Target, a lipoyl-binding domain-containing protein from unclassified Candidatus Bipolaricaulota (possibly a single domain of it): MKERKDILLPDLGEVEEVTVVGWLKRVGDLVAEGDDLVEVETEKTTFVVPAPASGRIERIAVEKGDKVRIGGLLGEIAID

Starting binder, a nanobody (VHH): QVQLQESGGGLVQAGGSLRLSCAASGTSVRLLYIGWYRQAPGKERELVAGITIGGRTNYADSVKSRFTISRDNAKNTVYLQMNSLKPEDTAVYYCAALDYAEARFGYWGQGTQVTVSS

The two are predicted to dock like this:
Amino acid sequence: MKERKDILLPDLGEVEEVTVVGWLKRVGDLVAEGDDLVEVETEKTTFVVPAPASGRIERIAVEKGDKVRIGGLLGEIAID
Amino acid sequence: QVQLQESGGGLVQAGGSLRLSCAASGTSVRLLYIGWYRQAPGKERELVAGITIGGRTNYADSVKSRFTISRDNAKNTVYLQMNSLKPEDTAVYYCAALDYAEARFGYWGQGTQVTVSS
């Protein structure tokens, strides 16, 4: 059975919006839960968003320079 | 259940150093995305340093070059080495682990007080 897990921007506290710096993975890449997926930045710091589950990157929904609010969709992982 | 316990806080003169420890239990620290947060009186809790499962580190601009986050898998502990401390660093420091399912830092320690006198 094939399932899907959304890659969401996690709530990091005082941060309401980030700018995408760049992806560290590509569509089709296999990832394990916790793997580094995408770097984002605020005015104060940068963060690396980790994989929320193990699987294969199926979709990348944002690119470098895009602004994303907390809980916003960054991509999708297909889970086997 | 993941549990986190901070230690190493205290009173220190400006320019001094402290090392905070975050001991993890209930899972291996190598499987955790750990952040150090601080909260000064009257302020919101802010992320000051993080370390990913893969060991990639990030820092708030206000502490960059002065603070170093590290992980000791054998001791199941994450450290925050704080150098060149300033009165502005005075806060309660918390270690927290990311809850991947909830997409938030969902596991928190009790906090340890750091007070930097001028």

The site on the target combined strand residues, including Thr46, Phe47, Val48 and Pro50, with loops carrying Pro10 to Glu14, Ala32 to Asp36, and Glu43 to Thr45. It offered nonpolar side chains, exposed backbone and acidic groups, which the binder met with all three complementarity-determining regions (CDRs) and part of its framework. Residues were numbered sequentially along each chain, not by an antibody scheme, and every edit was made in the binder. All structures and effects on binding were computed, and none was measured in an experiment.

The first design carried Leu98Pro, at a CDR3 leucine that rested against target Pro50. The edit was computed to be unfavorable, and the starting sequence remained the working design. The variant could not be placed reliably on the target. Proline may have shortened the nonpolar contact or constrained the backbone at the base of the loop.

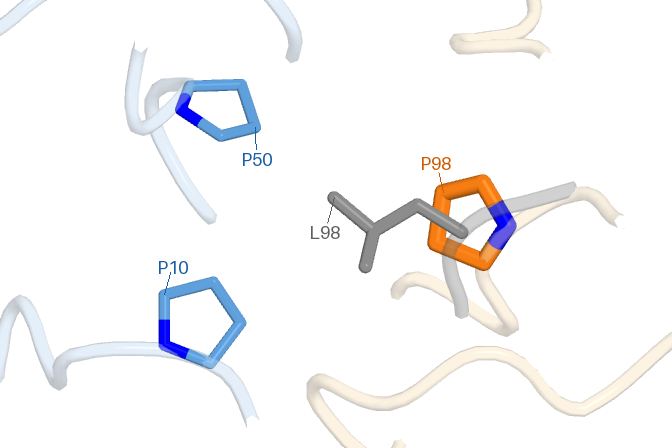
Leu98Pro is laid onto the earlier design's pose, with the old side chain in gray, the new one in orange, and target Pro10 and Pro50 in blue. Dashes in these pictures mark polar contacts in a single prediction; the text follows the consensus of the predictions, so the two can differ.

Ile53Pro replaced a CDR2 isoleucine that lay against target Gly34. Predicted affinity rose, and this became the working design. Proline kept the Gly34 contact, although binder Tyr33 lost its hydrogen bond to the backbone of target Val48. The contacts did not explain the gain, but the ring may have held CDR2 in a shape suited to the site.

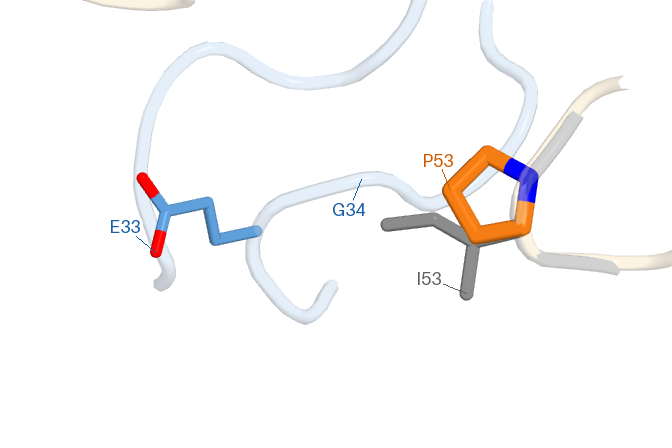
Ile53Pro is shown with target Glu33 and Gly34.

In CDR3, Tyr100Trp enlarged a side chain that touched target Glu33, Gly34, Pro50 and Pro52. The result was a predicted loss, so tyrosine was retained. No dependable model of the complex emerged. The larger indole may have fitted poorly where the target's loops met its strand.

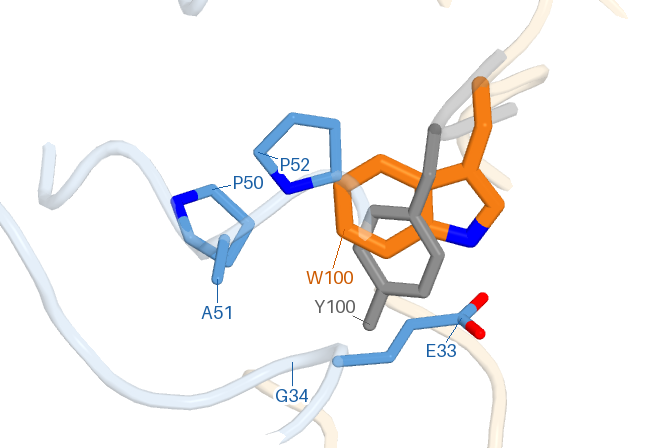
Tyr100Trp is shown with target Glu33, Gly34, Pro50, Ala51 and Pro52.

Ala103Ile altered a CDR3 residue whose backbone was hydrogen-bonded to that of target Asp11. It was predicted to impair binding and was set aside. Isoleucine preserved the bond and added contacts with target Leu8 and Pro10, so lost contacts were not the explanation. Branching close to the backbone possibly strained the loop.

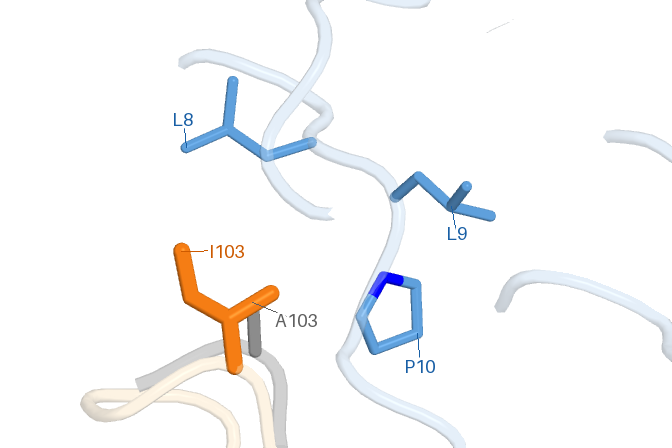
Ala103Ile appears beside target Leu8, Leu9 and Pro10.

The next design introduced Phe105His, where the CDR3 phenylalanine leaned on target Phe47. Predicted affinity fell sharply, and the working design was unchanged. The variant's position on the target was uncertain. A smaller, more polar ring was probably a poor partner for the hydrophobic Phe47.

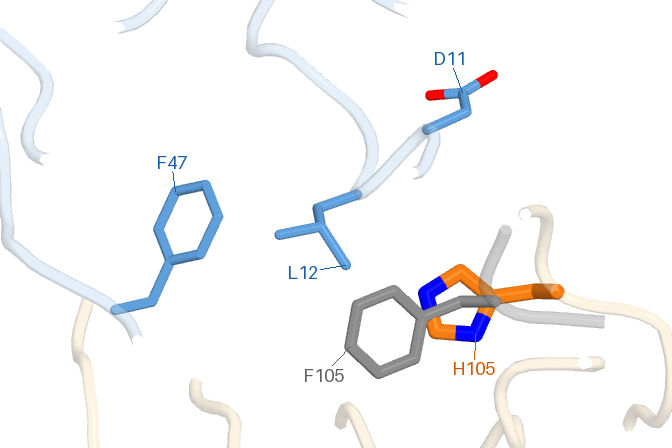
Phe105His is shown with target Asp11, Leu12 and Phe47.

Tyr33Trp exchanged a CDR1 ring that contacted target Phe47 and Pro50. Predicted binding was essentially unchanged, and the edit was not kept. Tryptophan held both contacts and restored the hydrogen bond to the backbone of target Val48. That bond apparently offered little net benefit, perhaps because its partners had to give up bonds to water.

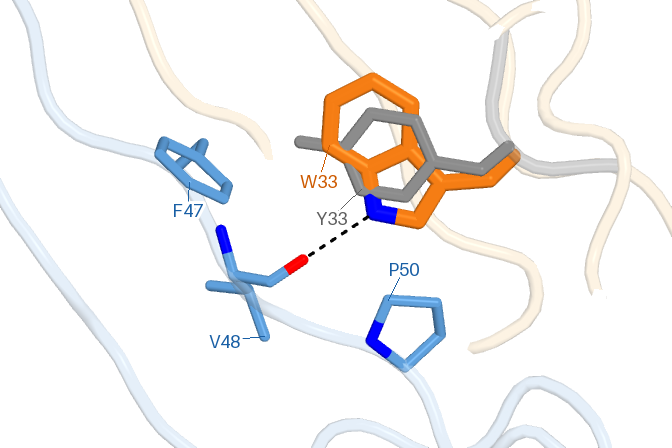
Tyr33Trp is shown with target Phe47, Val48 and Pro50.

Arg56Asp reversed the charge of a CDR2 residue that formed a salt bridge with target Asp36 and lay against target Val48. The edit was computed to be strongly unfavorable and was discarded. No reliable bound arrangement was obtained. Aspartate presumably turned attraction to Asp36 into repulsion, while also removing the long side chain that had reached Val48.

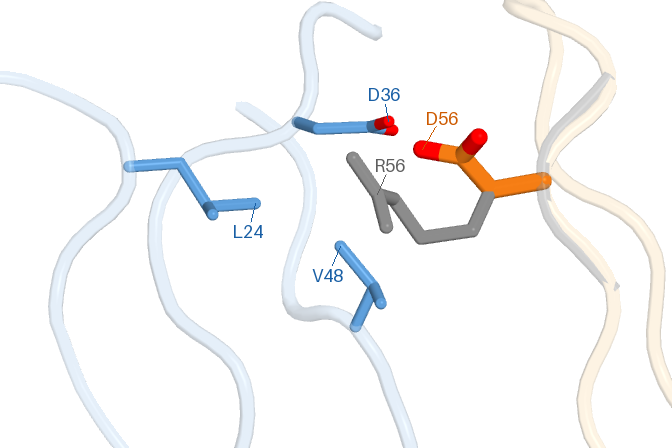
Arg56Asp is laid onto the earlier design's pose, beside target Leu24, Asp36 and Val48.

Tyr33Val put a small, branched side chain in place of the CDR1 ring adjoining target Phe47 and Pro50. Predicted affinity stayed about level, and tyrosine remained in the working design. Valine reached both target residues, suggesting that an aromatic ring was not essential here in this background.

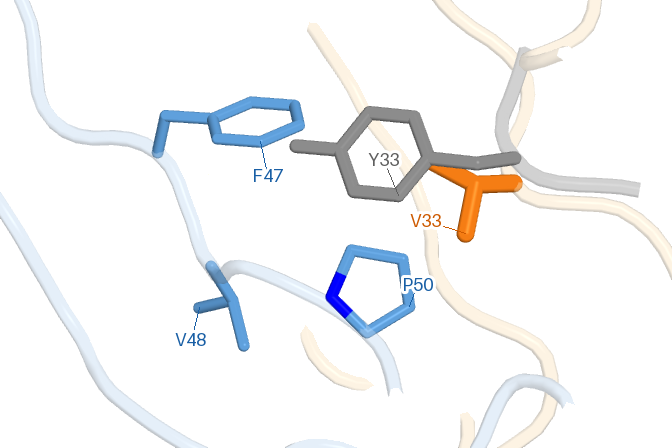
Tyr33Val appears beside target Phe47, Val48 and Pro50.

Gly54Arg added a side chain at a CDR2 position that had made no consistent contact with the target. It was predicted to improve binding and joined Ile53Pro in the working design. The arginine lay along target Asp35 and Asp36 and formed a salt bridge with Asp35. The gain probably came from bringing a long, positively charged side chain within reach of this acidic loop.

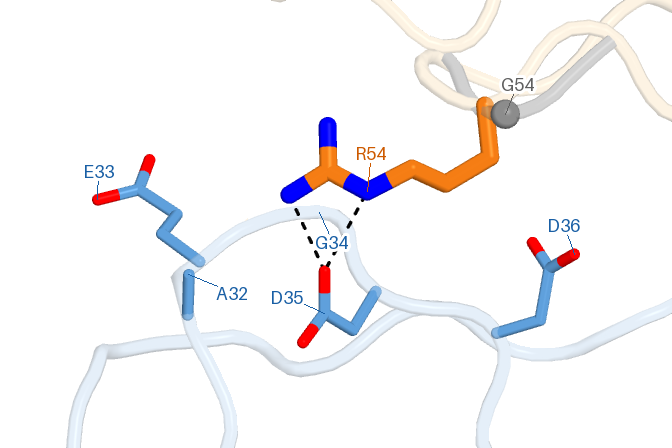
Gly54Arg is shown with the target segment from Ala32 to Asp36.

Ala103His changed the CDR3 alanine, which now touched target Leu8 as well as pairing with the backbone of target Asp11. The edit was computed to be roughly neutral and was not adopted. Histidine kept both interactions and also reached target Pro10. As with isoleucine, extra contact brought no predicted gain, although histidine may have been better tolerated because it does not branch at the beta carbon.

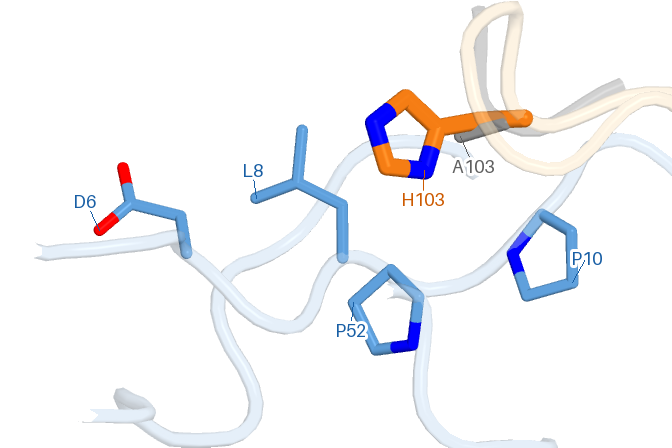
Ala103His is shown with target Asp6, Leu8, Pro10 and Pro52.

Tyr33Ile replaced the CDR1 tyrosine, which at this stage rested on target Pro50. A large predicted loss followed, and the edit was dropped. The complex could not be modelled with confidence, leaving the contrast with valine unexplained. Isoleucine's extra carbon may have fitted badly, or the position may have become less tolerant after Gly54Arg.

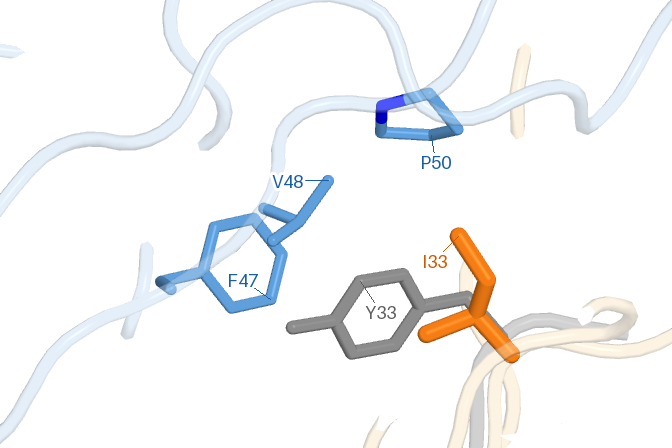
Tyr33Ile is shown with target Phe47, Val48 and Pro50.

Phe105Trp enlarged a CDR3 ring that by then only grazed target Asp11 and Leu12. Predicted affinity hardly moved, so phenylalanine stayed. Tryptophan contacted target Phe47. Elsewhere, binder Tyr33 regained its hydrogen bond to the target Val48 backbone, the backbone of binder Ala101 bonded to target Lys5, and binder Ala103 met target Pro10. These additions brought no evident benefit, but comparison with histidine suggested that the position suited a large, mostly nonpolar ring.

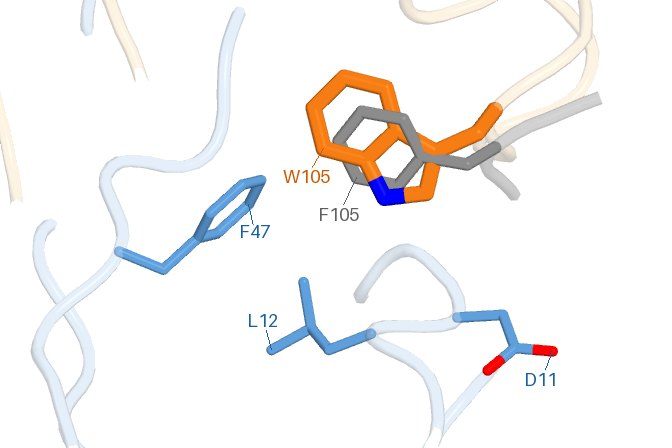
Phe105Trp appears beside target Asp11, Leu12 and Phe47.

Tyr59Phe removed the hydroxyl from a CDR2 residue that hydrogen-bonded to target Thr45 through its backbone. There was no appreciable change in predicted binding, and the edit was not carried forward. Phenylalanine made the same bond, as was reasonable for an interaction that did not involve the side chain.

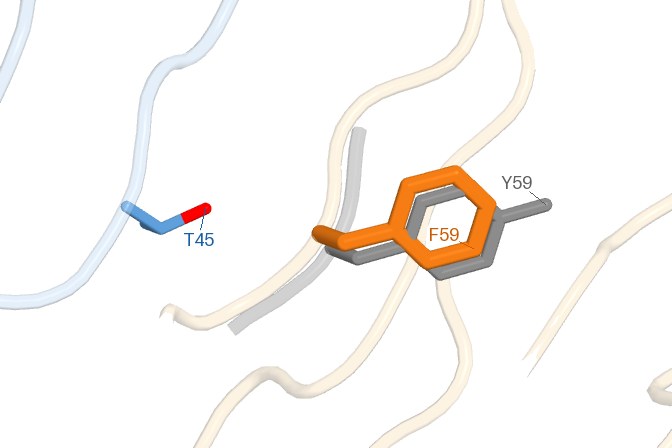
Tyr59Phe is shown with target Thr45.

Thr52Ser trimmed a methyl group from a CDR2 residue hydrogen-bonded to target Asp36. The edit was computed to be favorable and entered the working design. Serine kept the bond, and no change in contacts accounted for the gain. The smaller side chain may have let the hydroxyl approach the carboxylate with less crowding.

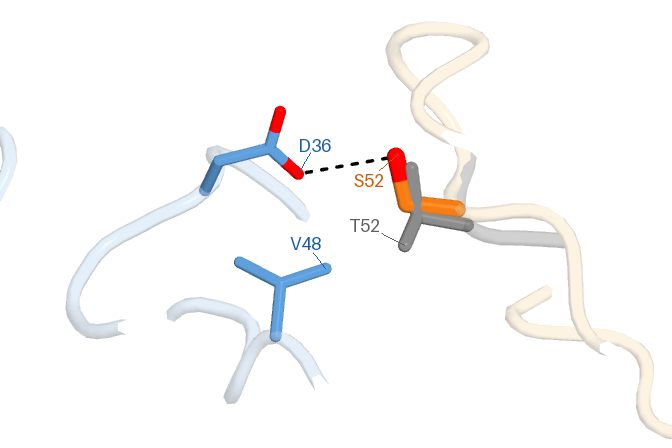
Thr52Ser is shown with target Asp36 and Val48.

Asn58Ser shortened a CDR2 side chain that touched target Thr46 and hydrogen-bonded to its backbone. This gave a predicted gain and was kept. Serine preserved the bond without the additional packing. The backbone of binder Ala60 gained a hydrogen bond to target Thr45, and binder Arg56 switched its salt bridge from target Asp36 to Glu39. A shorter side chain may have allowed this stretch of the binder to settle better against the target strand.

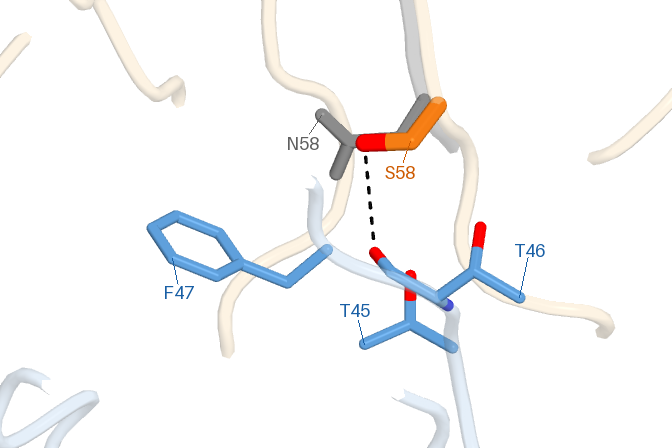
Asn58Ser appears beside target Thr45, Thr46 and Phe47.

Tyr33Leu placed an aliphatic side chain where the CDR1 tyrosine now contacted target Phe47. It was predicted to impair binding severely and was not retained. Leucine touched both Phe47 and Pro50 of the target, and binder Ala103 gained contact with target Pro10, so the contacts gave no reason for the loss. As with isoleucine, either side-chain shape or the edits already present could have mattered.

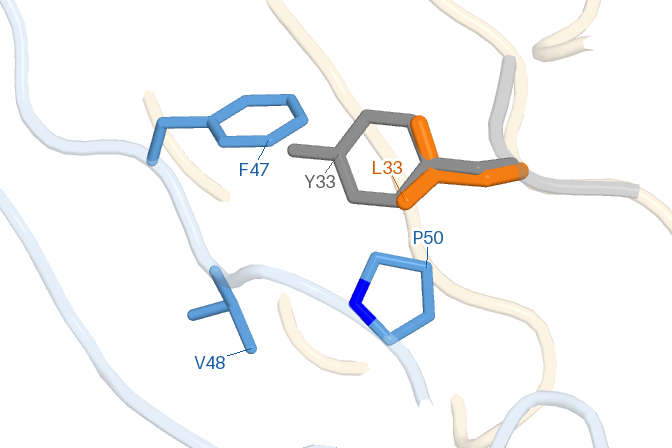
Tyr33Leu is shown with target Phe47, Val48 and Pro50.

The best design overall was Thr52Ser + Ile53Pro + Gly54Arg + Asn58Ser, with every retained edit in CDR2. It showed a large predicted gain over the starting nanobody, and its interface was modelled with confidence.

Final binder: QVQLQESGGGLVQAGGSLRLSCAASGTSVRLLYIGWYRQAPGKERELVAGISPRGRTSYADSVKSRFTISRDNAKNTVYLQMNSLKPEDTAVYYCAALDYAEARFGYWGQGTQVTVSS

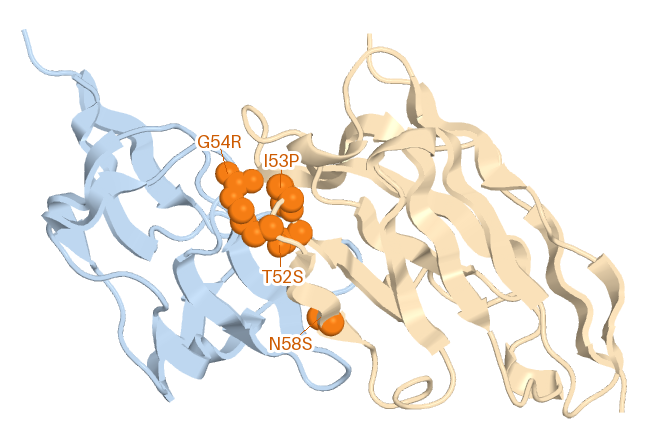
The whole final complex is shown with the target in pale blue, the binder in pale orange, and the side chains that differ from the start as orange spheres.

Against this target, the predictions favored a CDR2 that combined positive charge with compact hydrogen-bonding side chains. Binder Arg54 paired with target Asp35 and bonded to the Glu33 backbone, while binder Arg56 paired with target Glu39 and lay across Leu24, Asp36 and Val48. Serines were preferred at binder positions 52 and 58, bonding to target Asp36 and the Thr46 backbone respectively, and proline was preferred at 53, against target Gly34. Binder residues 59 to 61 held target Lys44 and Thr45 through their backbone, and binder Tyr37 and Ala103 bonded to the backbone of target Leu12 and Asp11.

Around target Phe47 and Pro50, the predictions favored keeping the binder's leucine at 98, tyrosine at 100, and phenylalanine or tryptophan at 105. Tyrosine was the best-supported choice at 33, since tryptophan and valine had matched it but were tried only in an earlier background. The changes to avoid were aspartate at 56, histidine at 105, and isoleucine or leucine at 33, followed by proline at 98, tryptophan at 100 and isoleucine at 103. Added bulk in CDR1 or CDR3 did not raise predicted affinity even when it added contacts, and the gains appeared to come instead from matching the charge and shape of the surface facing CDR2.